Client: What is the chemical problem at this site?

Consultant: The surface is mixed. Exposed strands offer greasy and aromatic side chains, polar groups sit among them, and an acidic patch lies alongside. A binder has to bury oil, satisfy the polar groups and answer negative charge, all at once. The target is the iron-sulfur cluster insertion protein ErpA, and the binder is a nanobody, which grips with three loops. The structures and effects discussed here are computed by a structural model; they are plausible, but untested.

Client: These are the two sequences, each numbered sequentially from its first residue.

Target, ErpA: MNVVFTESAANQAKVILAGEGDDKLNVRCFIQGGGCSGFQYGFTLDSIKEDDWIFETNGAKLLIDPMSGVYFKDATIDYVNDPLKGSMFIINNPNAKSTCGCGSSAAF

Starting nanobody: DVQLQESGGGLVQAGGSLRLSCAASGSIKLFMAMGWWRQAPGKEREFVARILSTGRTTLADSVKGRFTISIDSAENTLALQMNRLKPEDTAVYYCFALGMANYWGQGTQVTVSS

Computed backbone of the complex, before any changes:
Amino acid sequence: MNVVFTESAANQAKVILAGEGDDKLNVRCFIQGGGCSGFQYGFTLDSIKEDDWIFETNGAKLLIDPMSGVYFKDATIDYVNDPLKGSMFIINNPNAKSTCGCGSSAAF
Amino acid sequence: DVQLQESGGGLVQAGGSLRLSCAASGSIKLFMAMGWWRQAPGKEREFVARILSTGRTTLADSVKGRFTISIDSAENTLALQMNRLKPEDTAVYYCFALGMANYWGQGTQVTVSS
């Protein structure tokens, strides 16, 4: 399982978590059914669980549960500041057959 | 895209109570946090309250003991219960959600008369 957790995404995760003051929390990326394309990406804050995939960049950890991990092989989790669209996490997922315009839904 | 819609604002006398609600167009389970910010005329937007996806809450010192933040998962809404309101609480209150991006509602006016 290879997932790229970019420095930009890791830095934003640190910003998010610094405001909360809880060193046991990490960002978790997951996928669930629903949305316009059949699946929705989600981000949550969570502690590390048994069997998590953990991707660490610059001291920030990204957690992916084993079920979601099936869909994230070779994906990149990035954070961008787009002058037209604003600042957001971007998921570049080569496993997806299509992605909605906003990037939050995918078909597999 | 995600849309947030506030309701429940209005005019209330000092010492009174109001309950604000924020309805989300998408599942609130997709967010890392939700919260409330407020902006009084001529002032910068300031933090009021936040609830994490874990359920942990944080309130600004100025509202601790008076305000309570909560999520109703069944209704897919965020709420702010505001008790013992003061004229200083007068502001536009904005719903905020932290997910793939930062999402803001349009705001609802709260006016507290003395």

Consultant: In the starting model, the binder's first loop places Leu30 and Met32 along target strand residues 40 to 45. In the second loop, Arg50 forms a salt bridge with target Glu20, and Ser53 hydrogen-bonds to target Thr44 and the backbone of Leu45. In the third, Met100 and Ala101 cover target residues around Met88. This design is the first running best.

Client: Take a double mutant of it: threonine 54 to aspartate in the second loop, and alanine 101 to aspartate in the third. What happens?

Consultant: The pair is predicted to be strongly deleterious, so the running best stays. Ala101 had rested against target Met88, and Thr54 had lightly touched target Leu25 and Leu45. With both aspartates, the model no longer settles on a reliable placement. Probably, negative charge is poorly suited to these nonpolar neighbors, though the two mutations can't be separated.

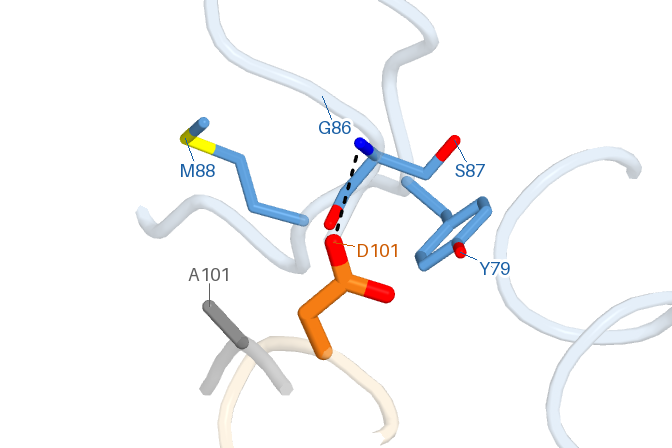
Alanine 101 to aspartate, with the old side chain in gray, the new one in orange and target residues Tyr79, Gly86, Ser87 and Met88 in blue. The close-ups each come from a single predicted structure, whose polar contacts are dashed; the discussion ignores those that don't recur across predictions.

Client: Next, glycine 26 to aspartate, at the start of the first loop.

Consultant: This mutation is predicted to be beneficial, and the mutant becomes the running best. Gly26 had no steady contact; Asp26 lightly touches target Gln40. Nearby, the backbone of Leu30 gains a hydrogen bond with the backbone of target Phe43. A polar side chain plausibly suits the glutamine better than none.

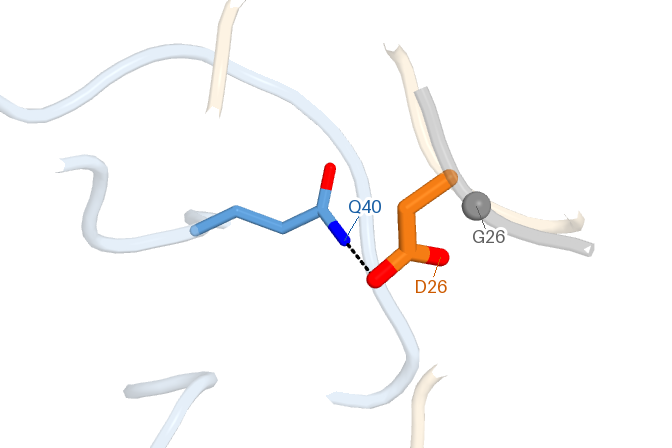
Glycine 26 to aspartate, beside target Gln40.

Client: On that background, serine 27 to tryptophan in the first loop, together with arginine 50 to threonine in the second?

Consultant: Strongly deleterious, by prediction; the running best is unchanged. Ser27 had only brushed target Gln32, whereas Arg50 held its salt bridge with target Glu20. The double mutant has no dependable modelled placement. Threonine has no charge to offer the glutamate, which may contribute, but the bulky tryptophan could matter as much.

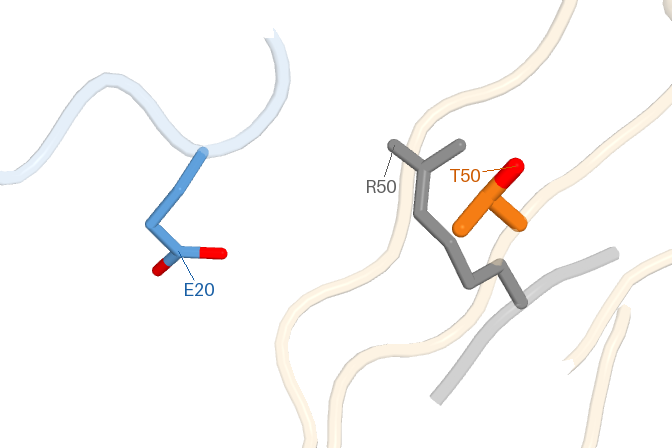
Arginine 50 to threonine, facing target Glu20.

Client: What about two serines side by side in the first loop: lysine 29 to serine and leucine 30 to serine?

Consultant: The modelled interaction gets much weaker, and the running best stands. Ser29 does gain a hydrogen bond to target Gln32. Leu30, however, had been packed against target Phe30, Gln32, Gln40 and Gly42, with its backbone bonded to Phe43; Ser30 makes only light contacts and loses that bond. The likely cost is lost greasy surface, though both mutations came together.

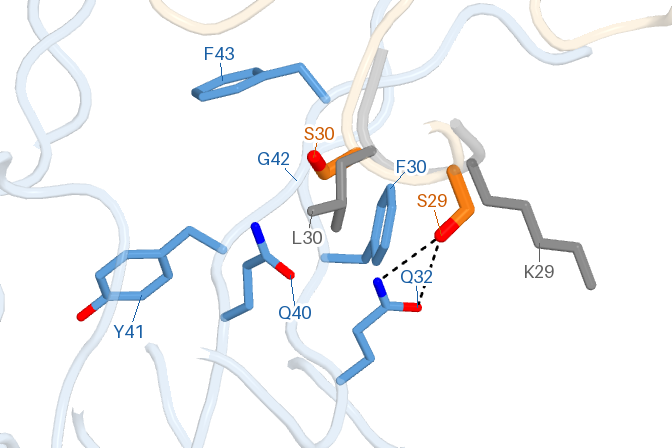
Lysine 29 to serine and leucine 30 to serine, near target Phe30, Gln32, Gln40, Tyr41, Gly42 and Phe43.

Client: Serine 53 to isoleucine, in the second loop?

Consultant: That single mutation is predicted to be severely harmful, so it is not carried forward. Ser53 had hydrogen-bonded to target Thr44 and to the backbone of Leu45. Isoleucine's side chain can't form hydrogen bonds, which probably explains much of the loss; the model finds no trustworthy pose for the mutant.

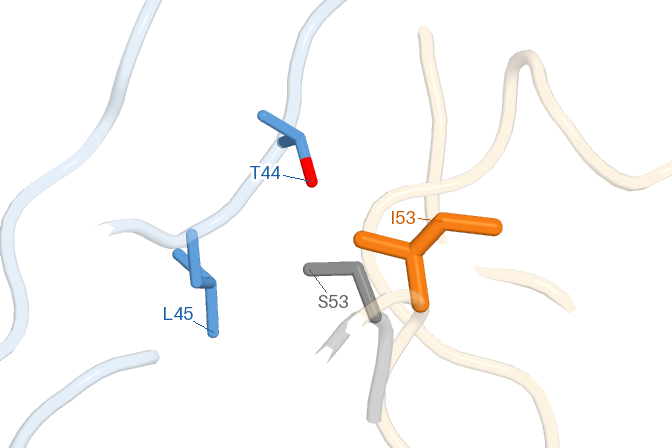
Serine 53 to isoleucine, near target Thr44 and Leu45.

Client: Now leucine 30 to alanine in the first loop, with glycine 99 to phenylalanine in the third.

Consultant: A large deleterious effect is predicted, and the running best remains. Leu30's packing and backbone bond are no longer reliably modelled, nor is the light touch of Gly99 on target Phe89. Alanine is smaller and phenylalanine far larger than what each replaces, so either could be to blame.

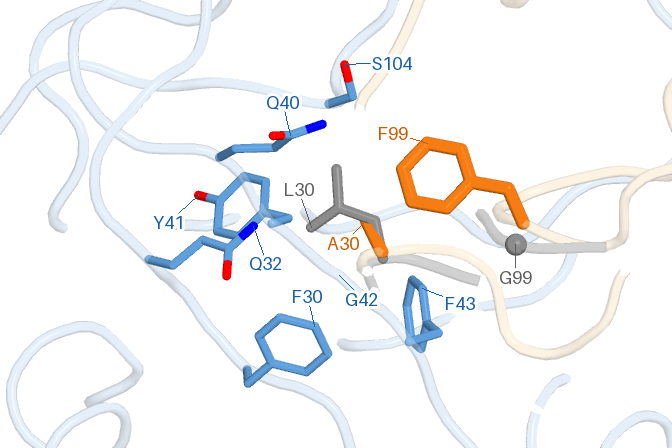
Leucine 30 to alanine and glycine 99 to phenylalanine, near target Phe30, Gln32, Gln40, Tyr41, Gly42, Phe43 and Ser104.

Client: And leucine 30 to alanine alone?

Consultant: Alone, it is still predicted to be strongly harmful, and the running best holds. Ala30 grazes the target strands where Leu30 was packed, and the backbone bond to target Phe43 is gone. Alanine is probably too small to fill this spot. This mutation is therefore damaging without any help from position 99.

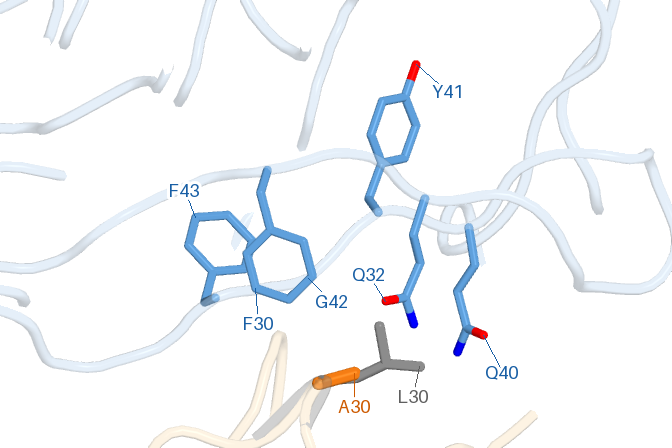
Leucine 30 to alanine, near target Phe30, Gln32, Gln40, Tyr41, Gly42 and Phe43.

Client: Then a larger side chain: leucine 30 to phenylalanine, combined with threonine 54 to serine in the second loop.

Consultant: This double mutant is predicted to be deleterious, though less drastically, and the running best stays put. The binder's Phe30 keeps the packing and adds target Tyr41, and Lys29 gains a hydrogen bond to target Gln32. Against that, the backbone bond to target Phe43 disappears, and Ser54 loses Thr54's contact with target Leu25. Those losses may outweigh the gains, but the pair hides which mutation matters.

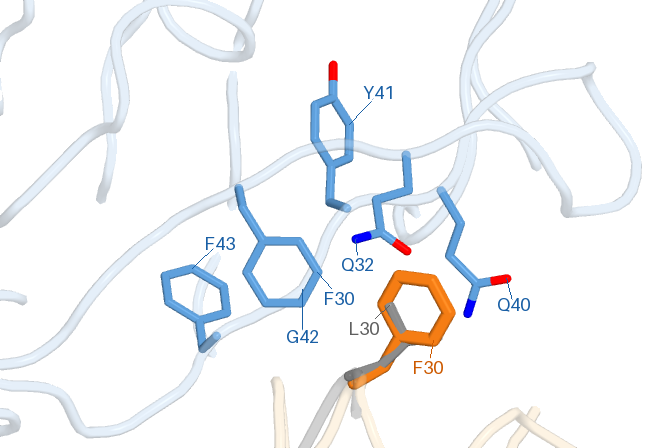
Leucine 30 to phenylalanine, near target Phe30, Gln32, Gln40, Tyr41, Gly42 and Phe43.

Client: Arginine 56 to tyrosine, also in the second loop?

Consultant: It is predicted to be highly deleterious; the running best is kept. Arg56 had bonded to the backbone of target Glu20 and formed a salt bridge with target Asp22. Tyr56 has no lasting contact. Losing a positive charge beside acidic residues is the obvious suspect, but one mutant can't establish that.

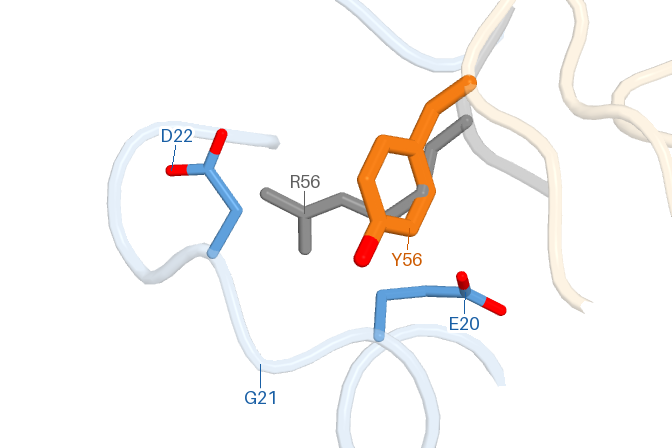
Arginine 56 to tyrosine, near target Glu20, Gly21 and Asp22.

Client: The same position, then: arginine 56 to threonine.

Consultant: Essentially neutral, by prediction, so the running best does not change. Thr56 loses exactly the same contacts as Tyr56, yet the design fares about as well as before. The missing salt bridge therefore can't account for the tyrosine result. Tyrosine's bulk may be the difference, but the contacts don't show it.

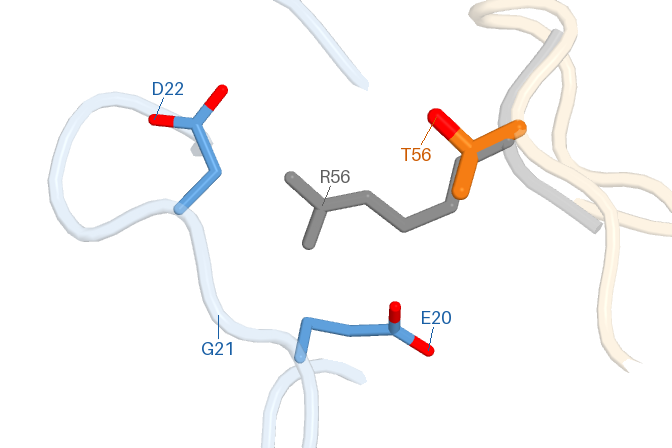
Arginine 56 to threonine, near target Glu20, Gly21 and Asp22.

Client: Methionine 32 to serine, at the end of the first loop?

Consultant: The modelled interaction gets weaker, and the mutant is set aside. Met32 had filled a greasy area formed by target Ile16, Val27, Phe43, Thr44 and Leu45. Ser32 keeps contact with Thr44 and hydrogen-bonds to the backbone of Phe43, but is likely too small and polar to replace the rest. The whole pose also shifts, so the comparison is loose.

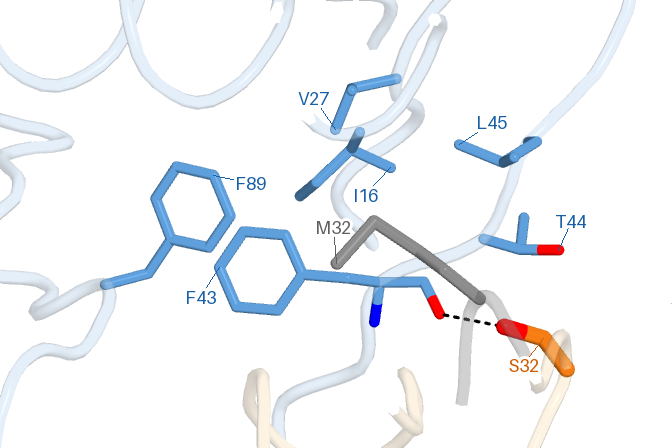
Methionine 32 to serine, near target Ile16, Val27, Phe43, Thr44, Leu45 and Phe89.

Client: Two neighbors in the second loop: leucine 52 to isoleucine and serine 53 to arginine.

Consultant: Strongly harmful, the model predicts, leaving the running best in place. Ile52 keeps target Glu20 but loses Leu45, while Arg53 only skims Thr44 and has neither of Ser53's hydrogen bonds. Arg50 gains one to the backbone of target Gly19, evidently without compensating. Arginine's size may not suit position 53, though the shared blame can't be divided.

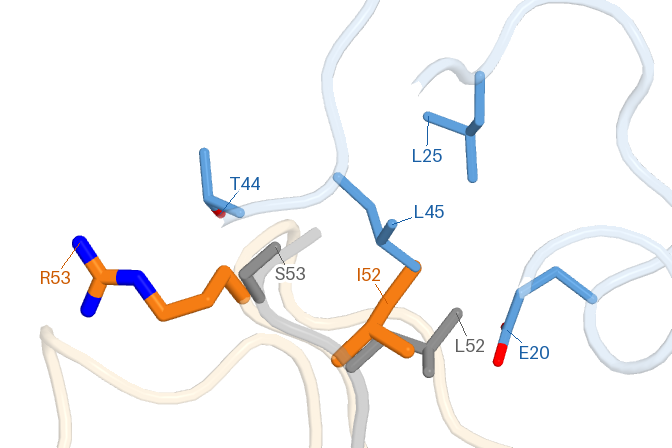
Leucine 52 to isoleucine and serine 53 to arginine, near target Glu20, Leu25, Thr44 and Leu45.

Client: Back to the first loop: leucine 30 to isoleucine.

Consultant: This one is predicted to be helpful, and it becomes the running best, keeping Asp26. Ile30 still packs against target Gln40 and Gly42 and retains the backbone bond to Phe43, but gives up Phe30 and Gln32. Fewer contacts don't explain a gain; what is clear is that isoleucine preserves a greasy side chain of similar size.

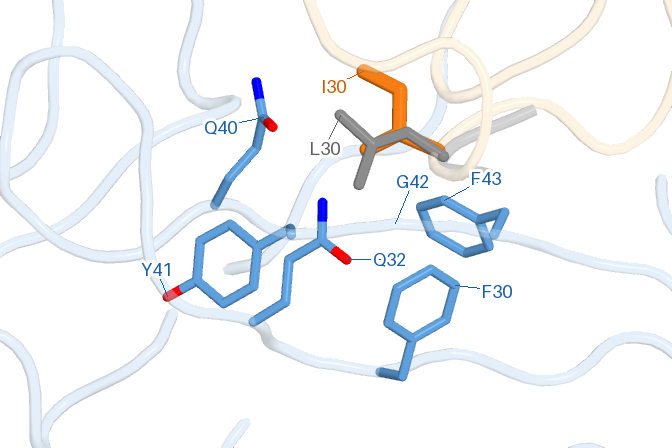
Leucine 30 to isoleucine, near target Phe30, Gln32, Gln40, Tyr41, Gly42 and Phe43.

Client: With isoleucine 30 in place, arginine 50 to histidine?

Consultant: It is predicted to be deleterious, and the running best survives. Arg50's salt bridge with target Glu20 gives way to a slight touch from His50. Histidine is shorter and usually mostly uncharged near neutral pH, so it is likely a poorer partner for the acid.

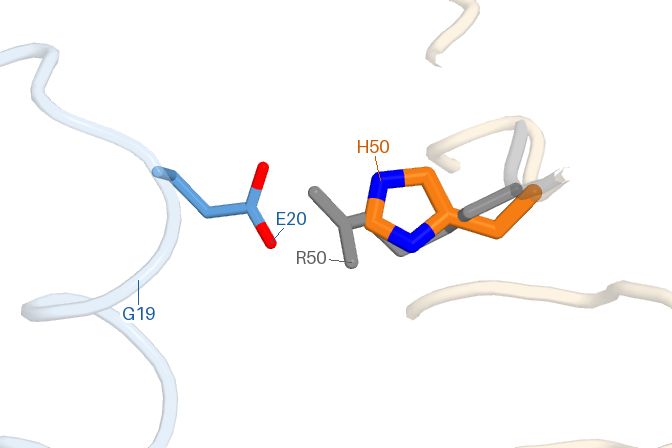
Arginine 50 to histidine, near target Gly19 and Glu20.

Client: Methionine 32 to leucine, paired with serine 53 to phenylalanine?

Consultant: The pair is predicted to be very damaging, so nothing is carried forward. The model can't place either new side chain with confidence, and the contacts of Met32 and Ser53 go with it. Phenylalanine can't replace serine's side-chain hydrogen bonds, a probable factor, but the effect of leucine at 32 stays unresolved.

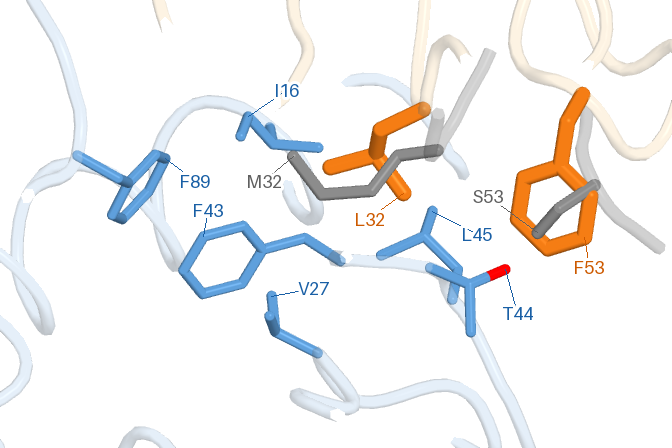
Methionine 32 to leucine and serine 53 to phenylalanine, near target Ile16, Val27, Phe43, Thr44, Leu45 and Phe89.

Client: Serine 27 to leucine, next to aspartate 26?

Consultant: A severe loss is predicted, and the running best is retained. Ser27 had lightly touched target Gln32 and Gln40; Leu27 touches only Gln32. Lys29 gains a hydrogen bond to Gln32, but Asp26 loses its own to Gln40. A greasy side chain probably fits poorly beside these polar glutamines, although such small contact changes hardly account for so large a drop.

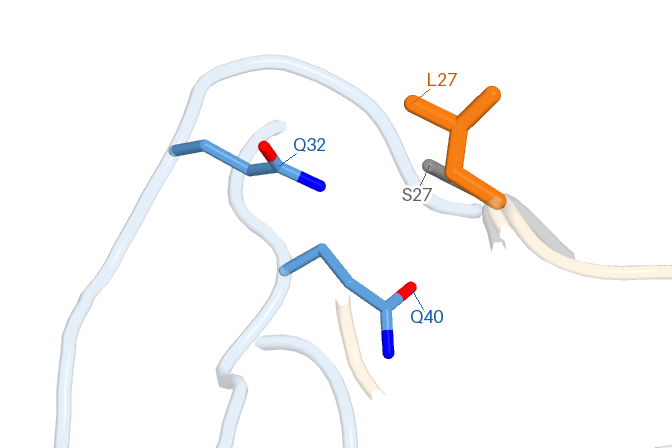
Serine 27 to leucine, near target Gln32 and Gln40.

Client: Leucine 52 to asparagine and threonine 58 to arginine, both in or beside the second loop?

Consultant: Together they are predicted to be beneficial, and the double mutant becomes the running best. Leu52 had packed against target Glu20 and Leu45; Asn52 gives up Leu45 but hydrogen-bonds to Glu20. Arg58, where threonine had no steady contact, hydrogen-bonds to the backbone of target Gly19. Polar groups plausibly suit this acidic edge better, but the credit belongs to the pair.

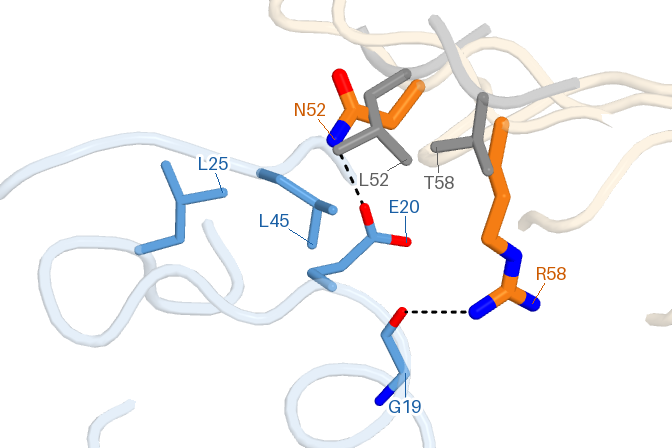
Leucine 52 to asparagine and threonine 58 to arginine, near target Gly19, Glu20, Leu25 and Leu45.

Client: Which design is the overall best, then?

Consultant: That last double mutant. It carries Asp26, Ile30, Asn52 and Arg58, and is predicted to be far better than the starting nanobody.

Final nanobody: DVQLQESGGGLVQAGGSLRLSCAASDSIKIFMAMGWWRQAPGKEREFVARINSTGRTRLADSVKGRFTISIDSAENTLALQMNRLKPEDTAVYYCFALGMANYWGQGTQVTVSS

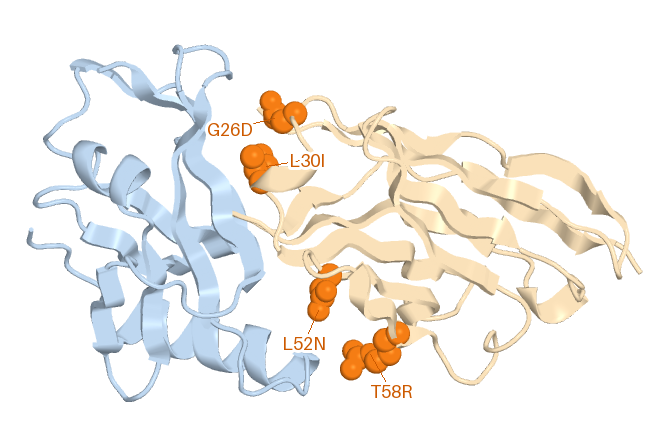
The whole final complex, with the target in pale blue, the binder in pale orange and the side chains that differ from the start as orange spheres.

Client: What does this target want from a binder?

Consultant: In the first loop, the predictions favor a mid-sized greasy side chain at 30: isoleucine over leucine, with alanine much worse. Serine and phenylalanine also fare badly there, though only in company. Methionine suits the greasy area at 32, and serine is a weaker substitute. Aspartate at 26 helps near target Gln40, while 27 is best left as serine.

In the second loop, the predictions favor arginine at 50 to meet target Glu20, and a small, hydrogen-bonding serine at 53. Isoleucine fails at 53 by itself, and arginine and phenylalanine fail there in pairs. Asparagine at 52 and arginine at 58 work as a pair, their separate shares unknown. Position 56 tolerates threonine but not tyrosine, so its arginine contacts look dispensable.

In the third loop, Leu98 and Met100 supply greasy contacts but are never varied, so their importance is only inferred. Ala101 sits against target Met88, where aspartate is a doubtful choice, tested only alongside another mutation. Overall, the predictions favor matching each patch: grease for the strands, positive or hydrogen-bonding groups for the acidic edge, and no bulk where a small polar side chain already fits.